A phenylalanine lies exposed on a β-strand of the ribosome maturation factor RimM from Chloroflexota, offering a flat, oily surface amid charged neighbours. A 64-residue minibinder, two helices joined by a loop, is modelled across this ring and the strands around it.

The target sequence is: MASFNPLVRSRNTDDTQLKKVSVAVVVGTWGVKGHVKVKRFGSSSEIFNPGSIVSHNKGDLIVQNARSTRSQNNDILIVKFESIDSIEKAEALKGLDLKILQSALKDLPEWNYYHYELIGLKVFSVEGEDIGILKKIIETGANDVYVVISDVGDEVLYPAIKEVILEVNIDSQFLIVEPQNII

The starting binder is: MEEELERALRGIMRVYYHMKRELNEKNEDGEFPSDEEFRVFRLVQDAYEDVKEAYGREVRASRQ

The two are predicted to dock like this:
Amino acid sequence: MASFNPLVRSRNTDDTQLKKVSVAVVVGTWGVKGHVKVKRFGSSSEIFNPGSIVSHNKGDLIVQNARSTRSQNNDILIVKFESIDSIEKAEALKGLDLKILQSALKDLPEWNYYHYELIGLKVFSVEGEDIGILKKIIETGANDVYVVISDVGDEVLYPAIKEVILEVNIDSQFLIVEPQNII
Amino acid sequence: MEEELERALRGIMRVYYHMKRELNEKNEDGEFPSDEEFRVFRLVQDAYEDVKEAYGREVRASRQ
Repeated sequence: MASFNPLVRSRNTDDTQLKKVSVAVVVGTWGVKGHVKVKRFGSSSEIFNPGSIVSHNKGDLIVQNARSTRSQNNDILIVKFESIDSIEKAEALKGLDLKILQSALKDLPEWNYYHYELIGLKVFSVEGEDIGILKKIIETGANDVYVVISDVGDEVLYPAIKEVILEVNIDSQFLIVEPQNII
Repeated sequence: MEEELERALRGIMRVYYHMKRELNEKNEDGEFPSDEEFRVFRLVQDAYEDVKEAYGREVRASRQ
């Protein structure tokens, strides 16, 4: 089973830096204080984290808060956007296609990366600990395993899943992992 | 200078991820941040982005 799609995004042309891709659609309002229901496409939760910027055909919106509806198999999120603070403003968003820059997808943990892009990255924990350098990636039939070597030579293994790999920043040359309770 | 920028990066990332987790936990409980809580988070997020950019520039320069 293929785990990542490593090729289709690898050409970093000027045109792709400005292109936007649809990630969700506004399907309704929720409550009277400006919240909206958003049906997302795909599984990436990072798109709607607080502070994220999403766009529609007439402008940009900043995510203030988002939550799931607690229903299984439900792609619906309840989202509050900054400055959308009344039901009237929320109603104006219904039906809009929400997009992000294609280049922003490359910075998401679920975005596919070539191994050469990842080897050599500095690895930090979310608590700011310097874990080491990513030296090797072990491909498996399920999830890849990142092999990180500390400055004293210890190996630390991380499964390449979203709960563990929290941020990958190719431009700044680091990645961030959750403190390891597994492995 | 790279060491100083790395220390700043590690410090600000701790604060950023702590605040992000707190906001996400409120979401799981069906709560939303106040305008003030969100405003403070945005300030931290902006600082994190600025420090990431400065650190990245320093790392790239040292590799050239």

That phenylalanine is the target's F124, which sits with V126 and I176 under the binder's first helix. The binder's loop passes target N65, and its second helix runs from target I62 to F174. The structures here are computed rather than measured, as is every verdict on whether binding goes up, goes down or holds. Each mutant is compared with the parent, the best design so far, and replaces it only by ranking higher.

R14→K shortens a positive side chain in the first helix, where the arginine rests against target E127. The mutant ranks level with the parent, so R14 stays. Lysine touches the same glutamate, and either long, basic residue seems to suit this acidic spot.

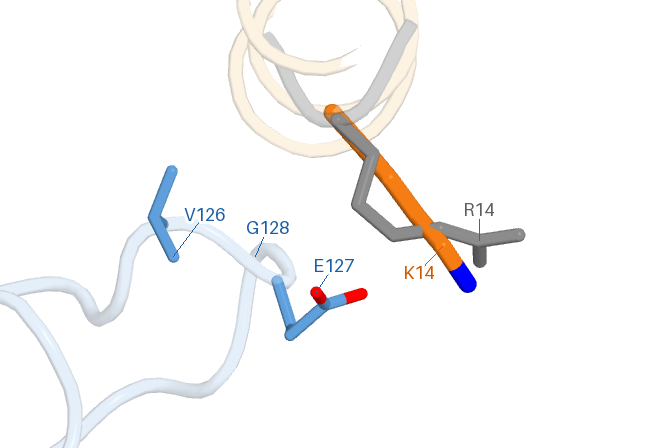
R14→K beside target V126, E127 and G128, with the old side chain in gray, the new one in orange and target residues in blue. Only one of the repeated predictions is pictured each time, with dashes for its possible hydrogen bonds; some don't hold up in repeat predictions, and the text doesn't count them.

M13→I replaces a flexible methionine that lies against target F124, G128 and I176. The substitution is predicted to boost binding and becomes part of the parent. Isoleucine keeps F124 and I176 and trades G128 for V126, while binder L9 also reaches F124. A compact, branched side chain probably fits this hydrophobic cluster more snugly, with less freedom to lose on binding.

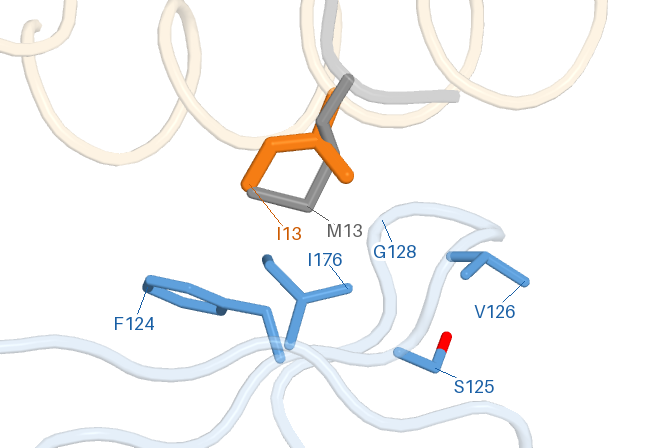
M13→I among target F124, S125, V126, G128 and I176.

E6→F and L23→I arrive together in the first helix. E6 forms a salt bridge with target K122, touches F124 and sits near the like charge of D130, while L23 leans on target P50. Predicted binding is essentially unchanged, and neither is kept. F6 meets the same neighbours and I23 still touches P50. Losing the salt bridge may be offset by escaping the repulsion from D130.

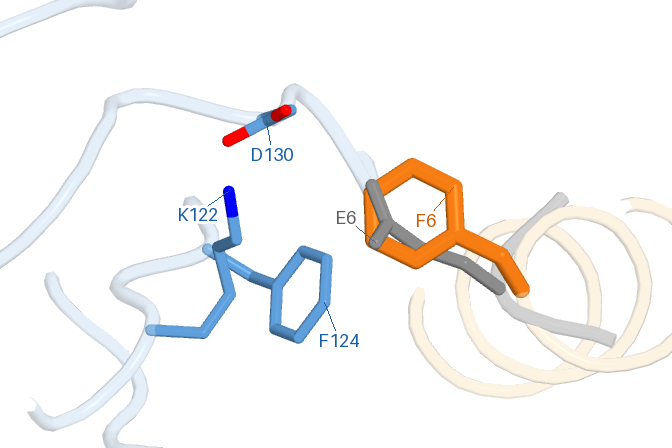
E6→F next to target K122, F124 and D130.

Y17→Q and K52→R alter both helices. Y17 covers target V126, L166 and I176 and hydrogen-bonds to E167. K52 pairs with that same glutamate, touches target F174 and bonds through its backbone to S172. This mutant ranks lower and is dropped. R52 preserves the lysine's contacts and adds a salt bridge to target D107, whereas Q17 loses L166 and E167. That casts suspicion on the missing tyrosine, though a double mutant cannot settle the matter.

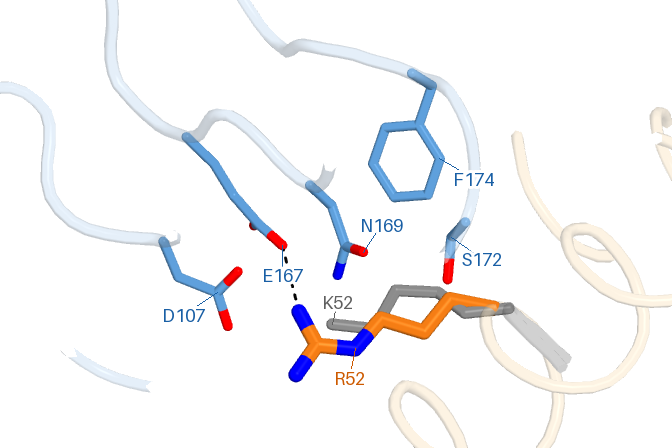
K52→R with target D107, E167, N169, S172 and F174.

R21→K changes a first-helix arginine that forms a salt bridge with target E178. The model sees little difference, and the parent stands. Lysine makes no lasting contact with the target, which suggests that the bridge is worth little, as is often true of charge pairs exposed to water.

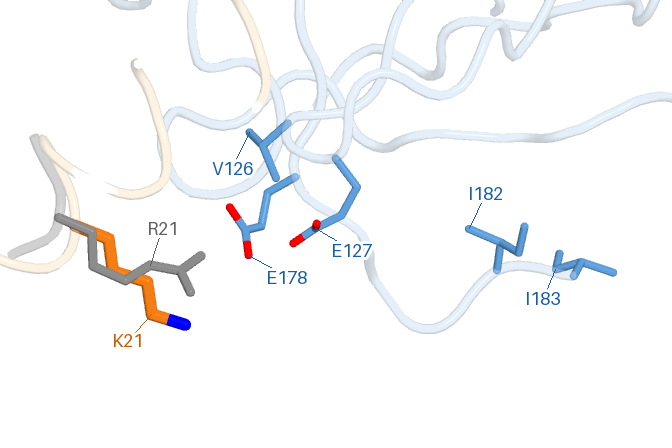
R21→K near target V126, E127, E178, I182 and I183.

N27→S is paired with a repeat of K52→R. Binder N27 lies along target N65, A66 and R67, bonding to the backbone of A66 and R67, while K52 holds target E167, S172 and F174. The pair is expected neither to help nor to hurt, and is set aside. Serine keeps N65 and the bond to A66, and arginine reproduces the lysine's contacts. Arginine thus looks like a fair stand-in for lysine, strengthening the case against Y17→Q.

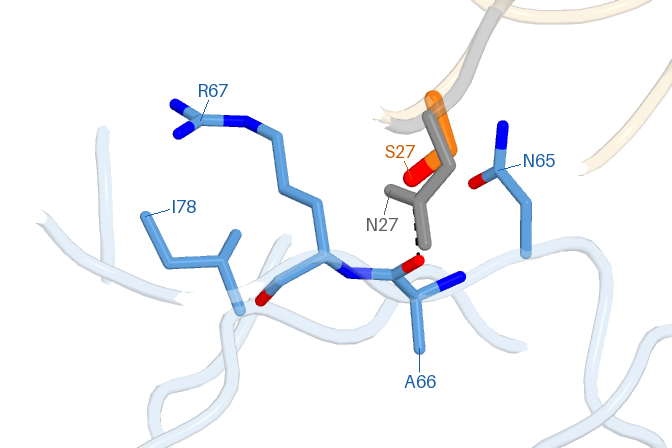
N27→S alongside target N65, A66, R67 and I78.

K52→Y puts an aromatic ring in the second helix, in place of the lysine that pairs with target E167 and touches F174. By the model, this mutant is more likely to bind, and it becomes the parent. The salt bridge is gone, but tyrosine lies against target N169, S172 and F174 and retains the backbone bond to S172. Covering this surface with a broad ring apparently pays more than the charge pair does.

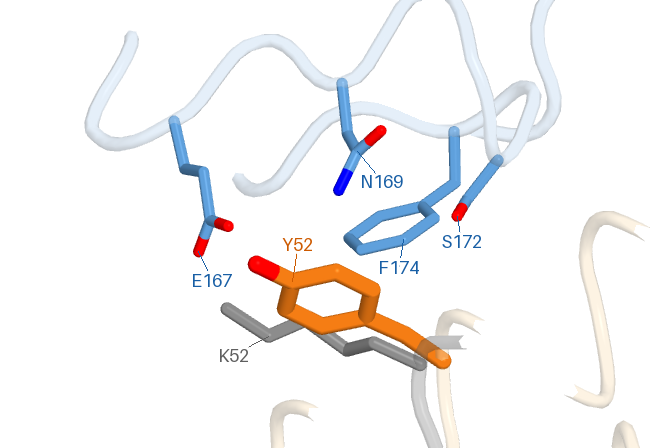
K52→Y with target E167, N169, S172 and F174.

In the binder's loop, F32→W enlarges a ring that touches target H35 and N65. The ranking hardly moves, so F32 remains. Tryptophan extends to target R67, I78 and K80 as well, but the wider footprint brings no evident gain, and the contacts do not explain why.

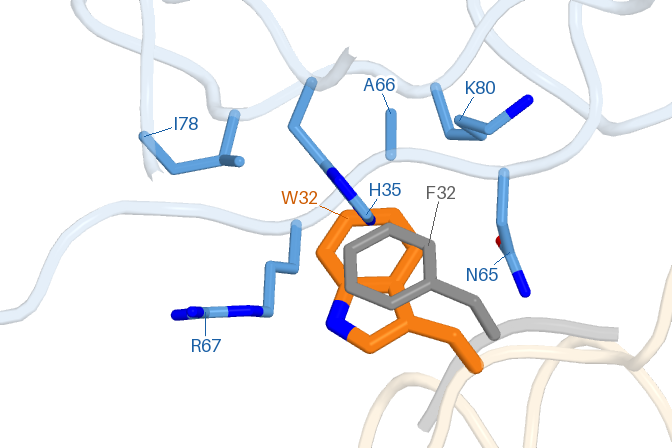
F32→W among target H35, N65, A66, R67, I78 and K80.

Y52→R exchanges the tyrosine lying on target N169, S172 and F174 for a positive side chain. The substitution is predicted to diminish binding, and Y52 stays. Arginine restores the salt bridge to target E167 and still touches F174, but no longer nestles against N169 and S172. With both lysine and arginine behind tyrosine, this position seems to value a ring above a charge.

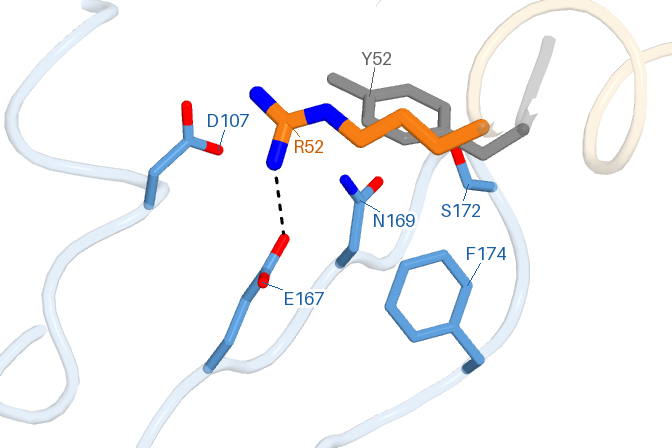
Y52→R with target D107, E167, N169, S172 and F174.

P33→Q and E53→V change residues on the fringe of the interface. The loop proline only grazes target Q64 and N65, and the second-helix glutamate just brushes target S172. The mutant ranks alongside the parent and is not adopted. Q33 hydrogen-bonds to the backbone of Q64 and touches N65, while V53 remains marginal. The new bond may do little more than replace one with water.

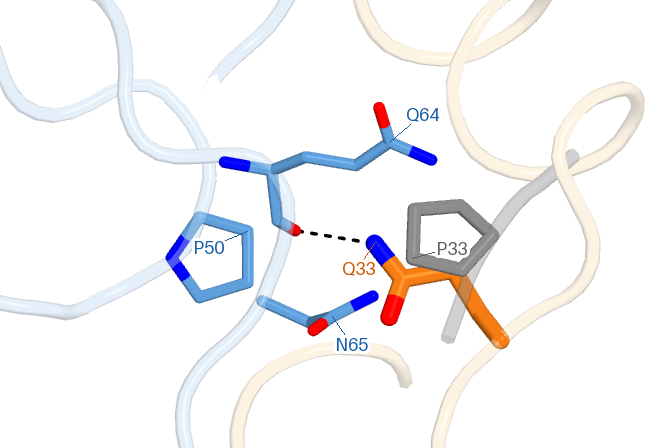
P33→Q near target P50, Q64 and N65.

E6→K reverses the charge that sits by target K122, F124 and D130, and R63→F replaces an arginine that hydrogen-bonds to target Q173. Together they leave predicted binding about where it is, and the parent carries on. K6 pairs with D130 but now faces the like charge of K122, and F63 rests on Q173. With opposite target charges so close, binder position 6 appears to have no strong preference among glutamate, lysine and phenylalanine.

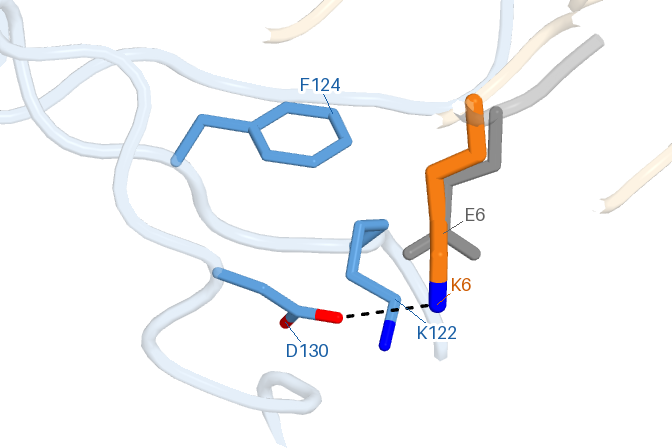
E6→K next to target K122, F124 and D130.

F38→M and G56→Q both fall in the second helix. F38 spreads over target P50, G51, I62, Q64 and E82, while G56 scarcely reaches target D171 and S172. The mutant ranks far lower and is discarded. The model cannot place it on the target with any certainty, so there are no new contacts to read. Methionine may fail to fill the ring's place, or glutamine may crowd a spot where glycine fits, and the two effects cannot be separated.

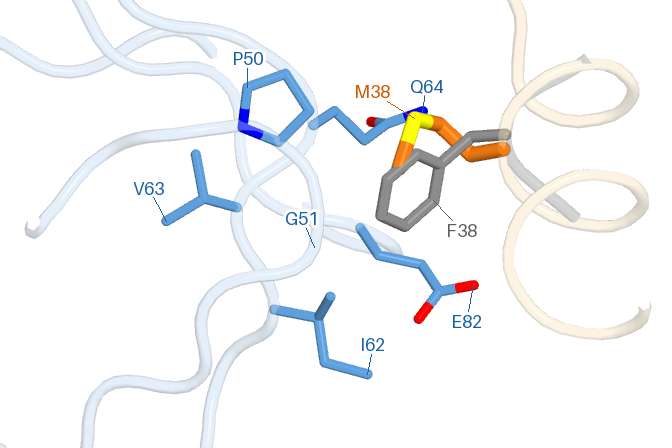
F38→M, with the mutant laid onto the parent's pose, among target P50, G51, I62, V63, Q64 and E82.

P33→I revisits the loop proline that skims target Q64 and N65, this time with D50→A, at a second-helix position that has no stable target contact. The combination is expected to help, and both substitutions join the parent. I33 presses against target P50 and N65, and its backbone bonds to Q64 and N65. Nearby, binder N24 reaches target N49, and binder N27 bonds to the backbone of target F48.

Replacing proline frees a backbone NH, but glutamine does that too, so isoleucine's hydrophobic contact may be the difference. A50 stays clear of the target, yet alanine favors a helix more than aspartate does and could steady the fold. Neither substitution can claim the gain alone.

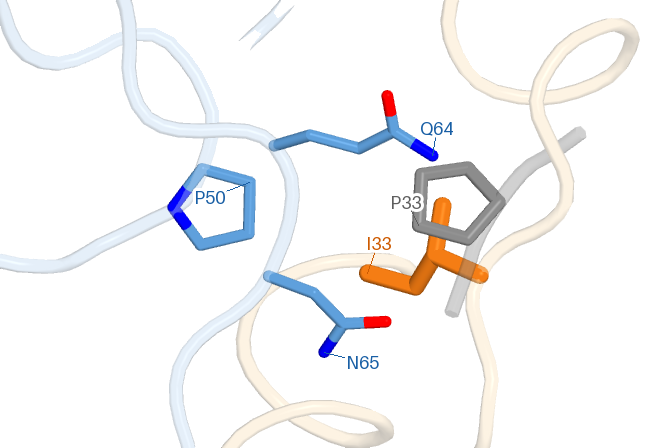
P33→I near target P50, Q64 and N65.

R42→M and R60→M remove positive charges from the second helix. R42 lies on target I62 and forms a salt bridge with E82, and R60 bonds to the backbone of target D171. The model finds this mutant less likely to bind, so both arginines stay. M42 keeps I62 and M60 touches target Q173, but the polar links vanish. Either loss, or both, could account for the drop.

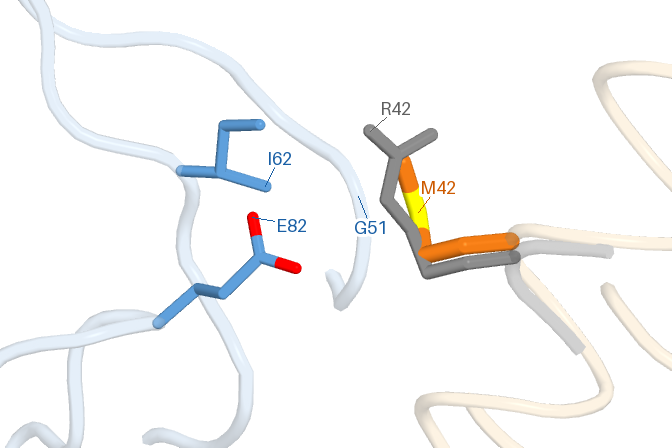
R42→M beside target G51, I62 and E82.

Y17→V puts a small, branched residue where the tyrosine spans target V126, L166 and I176 and bonds to E167. Predicted binding falls sharply, and the parent keeps Y17. Valine reaches only V126. This single substitution supports what the glutamine mutant suggests: the position probably needs both the ring's reach across the hydrophobic patch and a hydroxyl placed for E167.

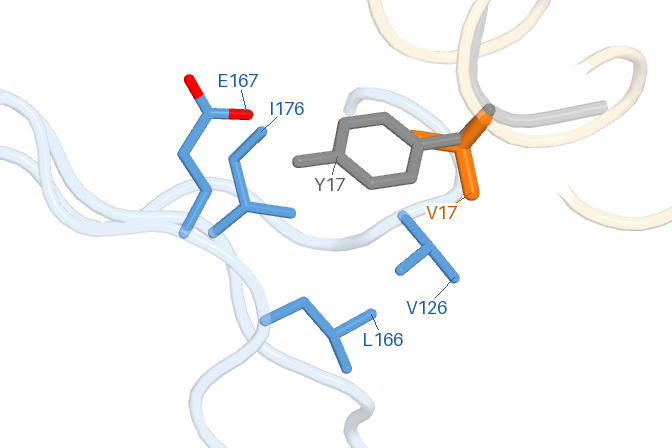
Y17→V with target V126, L166, E167 and I176.

R14→K and F32→W return as a pair. In the current parent, R14 forms a salt bridge with target E127, and F32 makes only glancing contact with target N65. The result is a near tie, and neither is carried forward. K14 touches E127 without the bridge, while W32 spreads over target W30, H35, N65, R67 and I78. As before, a larger ring in the loop adds contact without lifting the ranking.

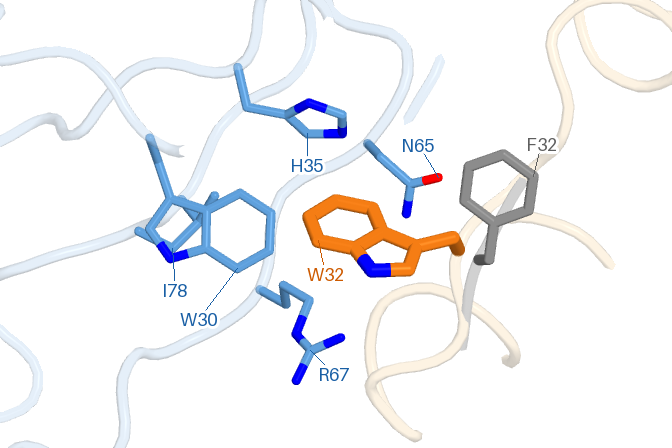
F32→W among target W30, H35, N65, R67 and I78.

R10→D swaps a long, positive side chain in the first helix for a short, negative one. The arginine lies on target F124 and G128 and hydrogen-bonds to the G128 backbone. The substitution is expected to hurt badly and is not kept. Aspartate still touches both residues but loses the bond. Binder R14 also loses its bridge to target E127, and binder Y48 and Y55 give up packing against target E167 and F174, respectively. Repulsion from the target's acidic loop of E127, E129 and D130 plausibly unsettles both helices.

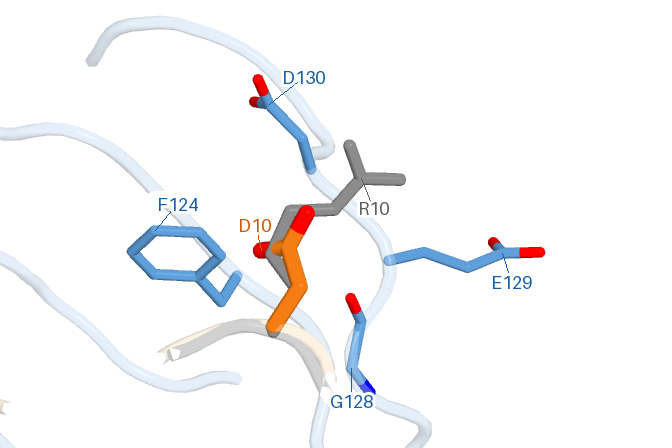
R10→D beside target F124, G128, E129 and D130.

The best design carries M13→I, P33→I, D50→A and K52→Y. It ranks far higher than the starting binder, and its interface is predicted with confidence.

Its sequence is: MEEELERALRGIIRVYYHMKRELNEKNEDGEFISDEEFRVFRLVQDAYEAVYEAYGREVRASRQ

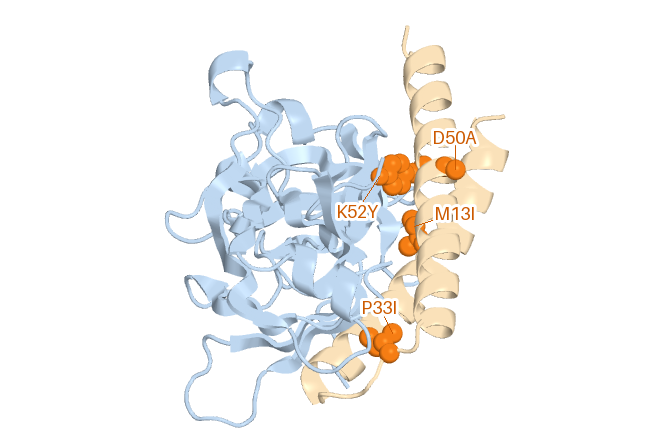
The whole final complex, with the target in pale blue, the binder in pale orange and the side chains that differ from the start as orange spheres.

The predictions favor a binder that covers RimM's exposed hydrophobic patches and secures their edges with polar contacts. On the first helix, that means a branched hydrophobic residue at 13 against target F124, V126 and I176, a tyrosine at 17 that reaches target E167, and an arginine at 10 beside the target's acidic loop. On the second, it means an aromatic ring at 52 against target F174. Evidence from paired substitutions is less direct, but favors phenylalanine at 38 with glycine at 56, arginines at 42 and 60, and isoleucine at 33 with alanine at 50.

Binder positions 6, 14, 21 and 32 tolerate the alternatives tried, and extra contact alone is no promise of better predicted binding. The changes to avoid are a negative charge at 10, a smaller side chain at 17, a return to a basic residue at 52, stripping the charge from both 42 and 60, and giving up the ring at 38 while adding bulk at 56.